# An antibody Fv against a PIN family toxin

The target is a PIN family toxin from a Thermoactinomycetaceae toxin-antitoxin system. The binder is an antibody Fv with a heavy chain (HC) and a light chain (LC), each numbered sequentially. All structures and outcomes here come from prediction, and no binding has been measured.

Target: MYLSAVVFSPSIKEMIHFILKKPEMTVILTDYILEEVERNMETKWPHKMEKWRDLRMLLFDSEHEYADIDDLKRMDLSSAPIIRDPKDQPVVYFGLLTQPDILITGDKDFQDDHIKEALPVMKPAEFRIKYMG

Starting design: VH: DVQLQESGPSLVKPSQTLSLTCSVTGDSISSNSWSWIRKFPGNRLEYMGYVHKEGGAKYNPSLKSRISITRDTSKNQYYLDLNSVTTEDTATYYCANYKFDYWGQGTLVTVSA VL: DIVLTQSPATLSVTPGNSVSLSCRASQSVGNSLHWYQQKSHESPRLLIKYSKILESGIPSRFSGSGSGTDFTLSINSVETEDFGMYFCQQRRHKPITFGGGTKLEIK

The two are predicted to dock like this:
């Protein structure tokens, strides 16, 4: 399961805490996604960087699956769907590499049909309703 | 370039604490997360836990409160403490990075009266 | 815990022949199934990650397949340096678990 929270907020924090407490749920971490989240947080919400670092520690405090860019180099990506924003294309590739049960993201580009056909995309609000009650 | 080496006693008495050191060269210990794995007689491997590059640790529930994994960034080392050992803890102990692409040579620890 | 069952426990083969080693998971692990080789008196060596992806430096005679619960490691034209133990590992579900191993030995 990819962590889709590119933008840190109180509602997404509750979701991450929920996932980390469930022994049947595993967060899949990637260096690219973590770096993009930090970059966006520093740009848009620099006053929340301490909370982000706390959340990052929480993620690493659990047993988790990790993938990195080197894992992509030997994949056949020729049939991968193309997403509109090129900065999000590596997230598509990591989704295909790791084949998570759920890819959680609020990004509208992931809602396109050709992306949802290839990846198990779920909005944060949908995840909350389906799994958190 | 990254190398890991285990060190510590080869013989420990039952009820004592097994303490091992992993020395890391070729990388800073604070740049990675680091694991302990053991191999029992009969070739069964067990993941024991890891210490996060920022200092937290997580353990296999099978070891419960008997295990502690810590580190010393100034020495570039991380450690395993396993309390209250029995003969069932006799195994070869390996240190490895979080991705399991670097492993130490392993050290056999025998628990015997 | 996810149990990984490897079969056969021992596989005898003449060098030059091809073999397949099986790993079955008690629950789906998606594609998060990884293969290791361990020769006598050595530490484990990562061969394949994510079921199919060869680690850098591993000969192309090694390949992997499968997803979900059933996985296979294949060695095309076994060489003498390939004899030893082979372990599968899952990383999808807590805790990380290993299979019981398959010993590849000379016939």
């Amino acid at each position: 399961m990819y962590l889709s929270a590119v933008v840190f907020s109180p509602s997404i924090k509750e979701m991450i805490h929920f996932i980390l407490k469930k022994p049947e749920m595993t967060v899949i971490l990637t260096d690219y996604i973590l770096e993009e989240v930090e970059r966006n947080m520093e740009t848009k919400w620099p006053h929340k960087m301490e909370k982000w670092r706390d959340l990052r520690m929480l993620l690493f405090d659990s047993e988790h699956e990790y993938a990195d860019i080197d894992d992509l180099k030997r994949m056949d990506l020729s049939s991968a769907p193309i997403i509109r924003d090129p900065k999000d294309q590596p997230v598509v590739y990591f989704g295909l590499l790791t084949q998570p049960d759920i890819l959680i993201t609020g990004d509208k580009d992931f809602q396109d049909d050709h992306i949802k056909e290839a990846l198990p995309v779920m909005k944060p609000a949908e995840f909350r309703i389906k799994y958190m009650g | 370039d990254v190398q890991l080496q285990e060190s510590g006693p080869s013989l420990v008495k039952p009820s004592q604490t097994l303490s091992l050191t992993c020395s890391v060269t070729g990388d800073s210990i604070s740049s990675n997360s680091w694991s302990w794995i053991r191999k029992f007689p009969g070739n069964r491997l067990e993941y024991m836990g890891y210490v996060h590059k920022e200092g937290g640790a997580k353990y296999n529930p099978s070891l419960k409160s008997r295990i502690s994994i810590t580190r010393d960034t100034s020495k570039n080392q991380y450690y395993l403490d396993l309390n209250s050992v029995t003969t069932e803890d006799t195994a070869t102990y390996y240190c490895a990075n979080y991705k399991f692409d670097y492993w130490g040579q392993g050290t056999l620890v025998t628990v015997s009266a | 815990d996810i149990v990984l069952t490897q079969s056969p426990a021992t596989l005898s083969v003449t060098p030059g022949n091809s073999v397949s080693l099986s790993c079955r998971a008690s629950q789906s692990v998606g594609n998060s199934l990884h293969w290791y080789q361990q020769k006598s008196h050595e530490s484990p060596r990562l061969l394949i990650k994510y079921s199919k992806i060869l680690e850098s430096g591993i000969p192309s005679r090694f390949s992997g397949s499968g997803s979900g619960t059933d996985f296979t490691l294949s060695i095309n034209s076994v060489e003498t340096e390939d004899f030893g133990m082979y372990f599968c590992q899952q990383r999808r579900h807590k805790p990380i678990t290993f299979g019981g191993g398959t010993k590849l030995e000379i016939k």

The starting design straddles the target's stretch from F60 to D68. HC CDR-H2 meets the helix carrying M57 and F60, while CDR-H3 reaches H64, Y66 and D68. LC S32, Y50 and R92 converge on target E65, which sits in a strand. Other LC residues touch target D71, R74 and L97 to Q99.

## The central strand and its flanks

Q: What does LC S32→Y do in CDR-L1?

A: It ranks far worse than the start. Serine hydrogen-bonds to target E65, whereas with tyrosine the model cannot place the binder reliably. The ring is probably too large for this spot.

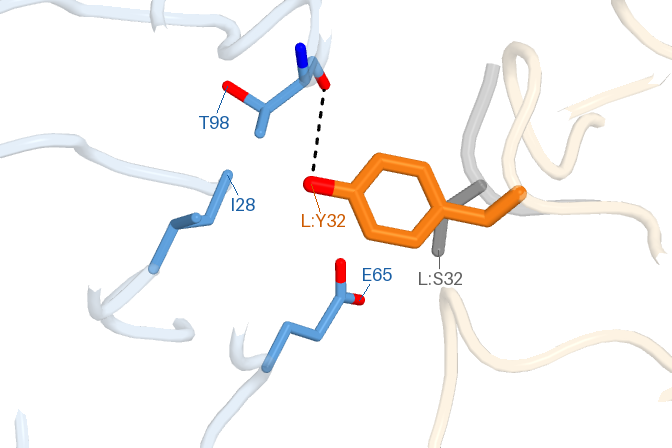
LC S32→Y near target I28, E65 and T98, with the old side chain gray, the new one orange and target residues blue. The close-ups each come from a single predicted structure, whose polar contacts are dashed; only those that persist from model to model count as bonds in the text.

Q: How does HC Y98→W fare in CDR-H3?

A: It ranks about level. Tyrosine hydrogen-bonds to the target's H64 backbone and lies against Y66. Tryptophan drops that bond but covers E63, H64 and Y66, so broader packing may compensate. The start is retained.

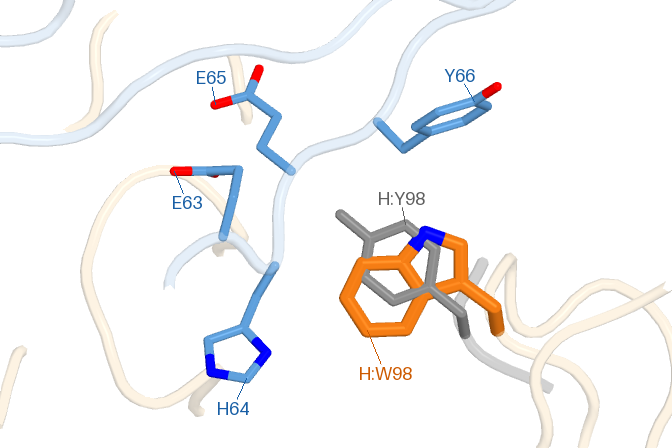
HC Y98→W beside target E63 to Y66.

Q: What follows from HC H52→V with LC N31→M and R92→L?

A: The design comes out behind in the prediction. V52 only grazes target F60, where histidine packed, and M31 loses the hydrogen bond to the target's L97 backbone. L92 rests on target S4 and I28 but gives up the E65 salt bridge and the bond to T98's backbone. Nonpolar contacts seem a poor exchange for these polar ones, though no substitution is isolated.

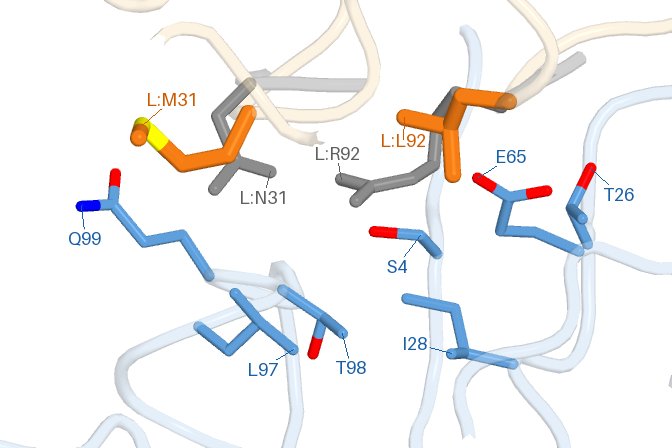
LC R92→L and N31→M among target S4, T26, I28, E65 and L97 to Q99.

Q: And HC Y98→M and K99→N with LC Y50→K?

A: This ranks far worse. M98 still touches target H64 and Y66 but makes no hydrogen bond, and N99 loses the salt bridge to D68. LC K50 pairs with target E65 but leaves T98. The new charge pair apparently cannot offset the combined losses.

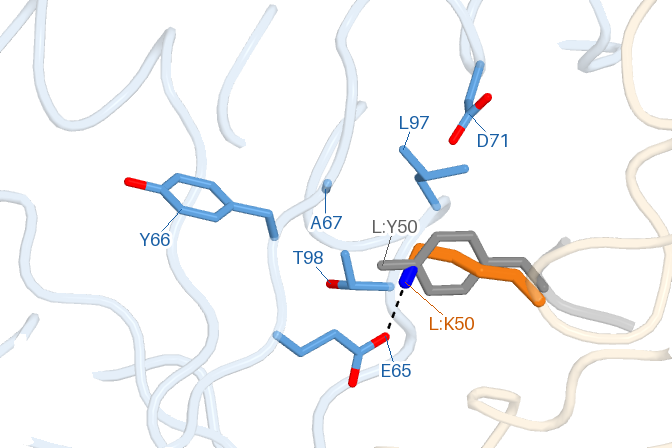
LC Y50→K near target E65, A67, L97 and T98.

Q: What about LC K94→W in CDR-L3?

A: The ranking hardly moves, and the start remains the best design so far. Both side chains lie against target E63, suggesting that this contact needs no positive charge. Elsewhere, HC K53 gains a salt bridge to target D31, while HC Y98 and LC Y50 each lose a hydrogen bond.

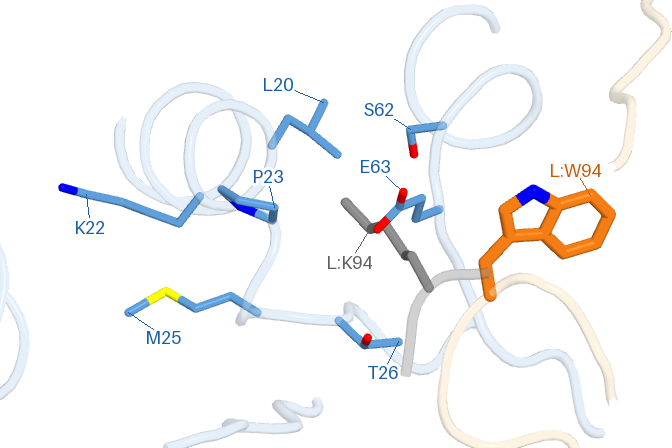
LC K94→W near target P23, M25 and E63.

## CDR-H2 and the light-chain loops

Q: How do HC Y50→R, LC Y50→S and LC P95→K perform together?

A: They rank worse. HC R50 keeps the hydrogen bond to the target's S62 backbone but loses the one to F60. LC S50 gives up the tyrosine's contacts with target E65, L97 and T98, probably because it is too short. K95 finds no lasting partner.

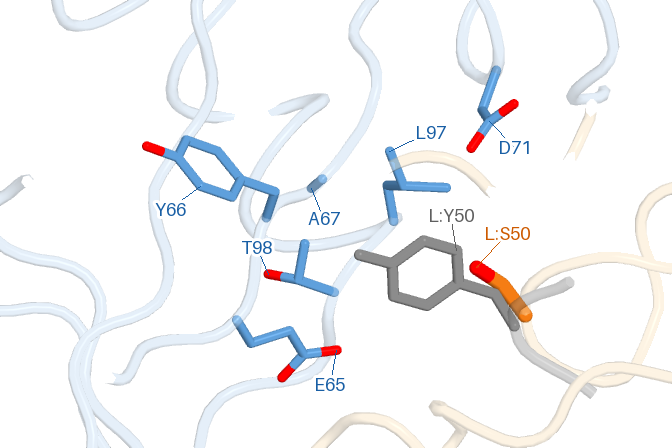
LC Y50→S near target E65, D71, L97 and T98.

Q: What happens with HC Y50→H plus LC S32→Y and E55→K?

A: The design falls far behind in the prediction. The pose shifts, and HC H50 loses both bonds to the target's backbone. Y32 packs against target E65 and T98 and bonds to T98's backbone, but serine's bond to E65 is gone. K55, like the glutamate, only brushes target R74. Since Y32 also fares badly alone, it is a likely contributor.

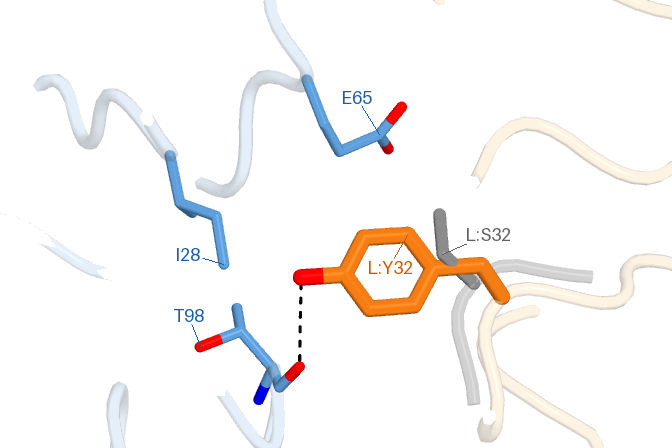
LC S32→Y beside target I28, E65 and T98.

Q: Where do LC I53→L, E55→Q and H93→R leave the design?

A: It comes out ahead in the prediction, and all three are carried forward. In CDR-L2, L53 settles against target D71, R74 and M75, which isoleucine only skims. Q55 remains peripheral. In CDR-L3, R93 packs on target Y2, where histidine merely grazed T26. Closer packing at these edges plausibly explains the gain, but the credit cannot be divided.

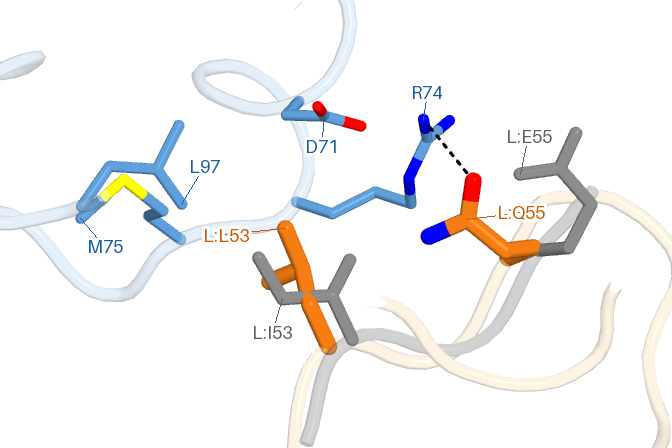
LC I53→L and E55→Q near target D71, R74, M75 and L97.

Q: What comes of HC Y98→R with LC N31→W and R91→K?

A: It ranks far worse than the best design so far. R98 loses the bond to the target's H64 backbone and most of its contact. W31 stays against target Q99 but loses the bond to L97's backbone. K91, like arginine, hardly meets the target. LC R92 also releases target T26, so the cumulative loss of hydrogen bonds may be responsible.

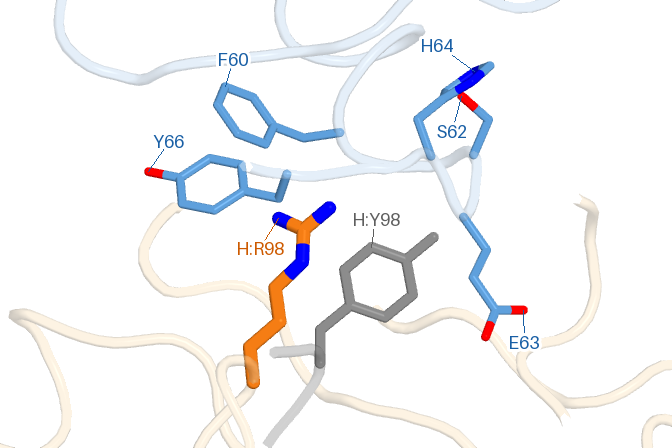
HC Y98→R near target S62, H64 and Y66.

Q: How about LC L53→M, R92→P and P95→V?

A: The prediction puts this far behind. M53 loses target M75, and V95 only skims E63, as proline does. P92 still touches target E65 but has none of arginine's salt bridge, S4 packing or hydrogen bonds to T26 and T98. That looks like the heaviest loss, although it is not tested alone.

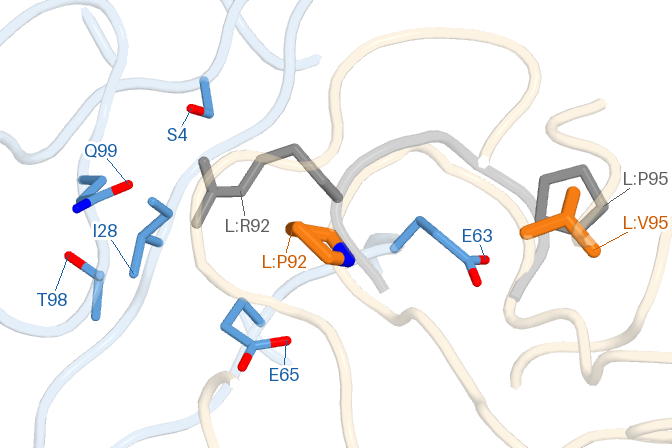
LC R92→P and P95→V near target S4, E63, E65 and T98.

## The helix bearing F60

Q: What is the effect of HC S33→L in CDR-H1?

A: It ranks better and joins the best design so far. Serine makes no lasting contact, while leucine reaches target F60, a natural partner for a nonpolar side chain. That packing probably drives the gain, though polar contacts also rearrange. HC K99 adds a salt bridge to target D70 and LC K94 bonds to E63 and H64, while HC Y98 and LC Y50 each lose a hydrogen bond.

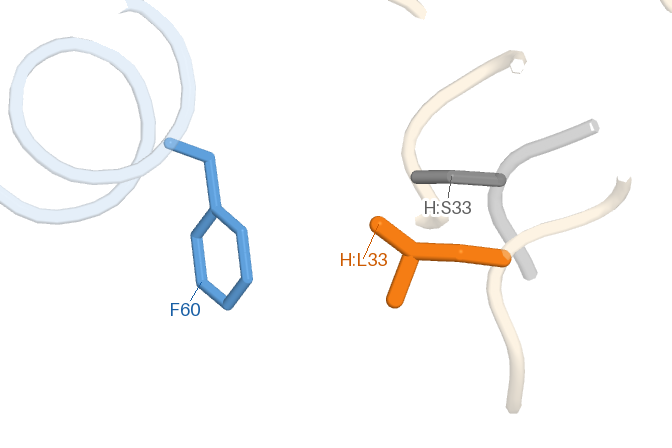
HC S33→L beside target F60.

Q: What results from HC H52→Q and K53→I with LC I96→V?

A: This design comes out ahead in the prediction, so all three are kept. The pose shifts, and Q52 exchanges histidine's packing on target F60 for a hydrogen bond to D61's backbone. I53 covers target M57 and F60, where lysine had no stable contact. HC Y50 now bonds along the target's backbone from D61 to E63. Neither residue at LC 96 holds the target, so the CDR-H2 pair is the likelier cause.

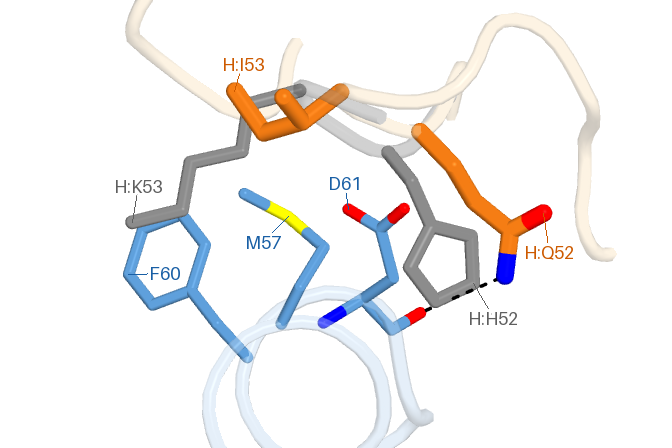
HC H52→Q and K53→I near target M57, F60 and D61, with the old binder laid onto the new pose.

## CDR-L2 and CDR-L3

Q: How does the design respond to LC Y50→S, L53→E and R91→E?

A: It ranks far worse, and it adopts a different pose. S50 loses target E65, L97 and T98, and E91 makes no lasting contact. E53 leaves target R74, M75 and L97 and ends up near the like-charged E35. Removing packing while adding two acids probably suits this largely acidic site poorly.

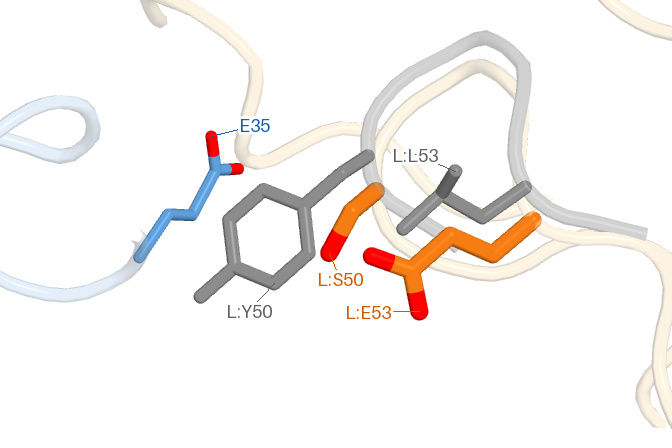
LC Y50→S and L53→E with target E35, the old binder laid onto the new pose.

Q: What do LC Y50→K, L54→I and P95→V bring?

A: The design comes out behind in the prediction and is not kept. K50 bonds to the target's Y66 backbone and still touches L97, but leaves E65 and T98. I54 preserves its backbone bond to target R74, and V95 stays marginal. LC L53 also loses target M75 and L97. Losing the tyrosine plausibly outweighs a new salt bridge from LC R93 to target D101.

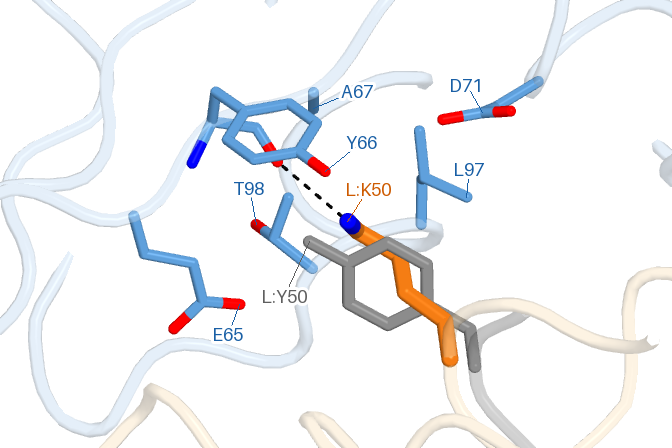
LC Y50→K near target E65, Y66, L97 and T98.

## What this target wants

The best design overall combines HC S33→L, H52→Q and K53→I with LC I53→L, E55→Q, H93→R and I96→V. It ranks far better than the start, and its interface is predicted with confidence.

Final design: VH: DVQLQESGPSLVKPSQTLSLTCSVTGDSISSNLWSWIRKFPGNRLEYMGYVQIEGGAKYNPSLKSRISITRDTSKNQYYLDLNSVTTEDTATYYCANYKFDYWGQGTLVTVSA VL: DIVLTQSPATLSVTPGNSVSLSCRASQSVGNSLHWYQQKSHESPRLLIKYSKLLQSGIPSRFSGSGSGTDFTLSINSVETEDFGMYFCQQRRRKPVTFGGGTKLEIK

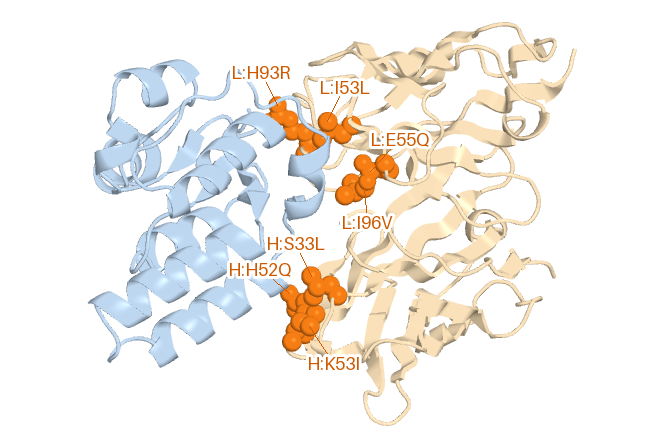
The final complex, target pale blue and binder pale orange, with side chains that differ from the start as orange spheres.

The predictions favor a polar center with close packing on either side. Around target E65, they favor a small hydrogen-bonding residue at LC 32, tyrosine at LC 50 and arginine at LC 92. The target's backbone is held by HC Y50, HC Q52 and LC N31, and its D68 pairs with HC K99. At HC 98, either tyrosine or tryptophan serves.

On the flanks, the predictions favor aliphatic side chains at HC 33 and 53 over target F60, leucine at LC 53 against R74 and M75, and arginine at LC 93 against Y2. Much of this evidence comes from grouped substitutions. The modelled results argue against a bulky ring at LC 32, replacing either Y50 or LC R92, and introducing acids together at LC 53 and 91.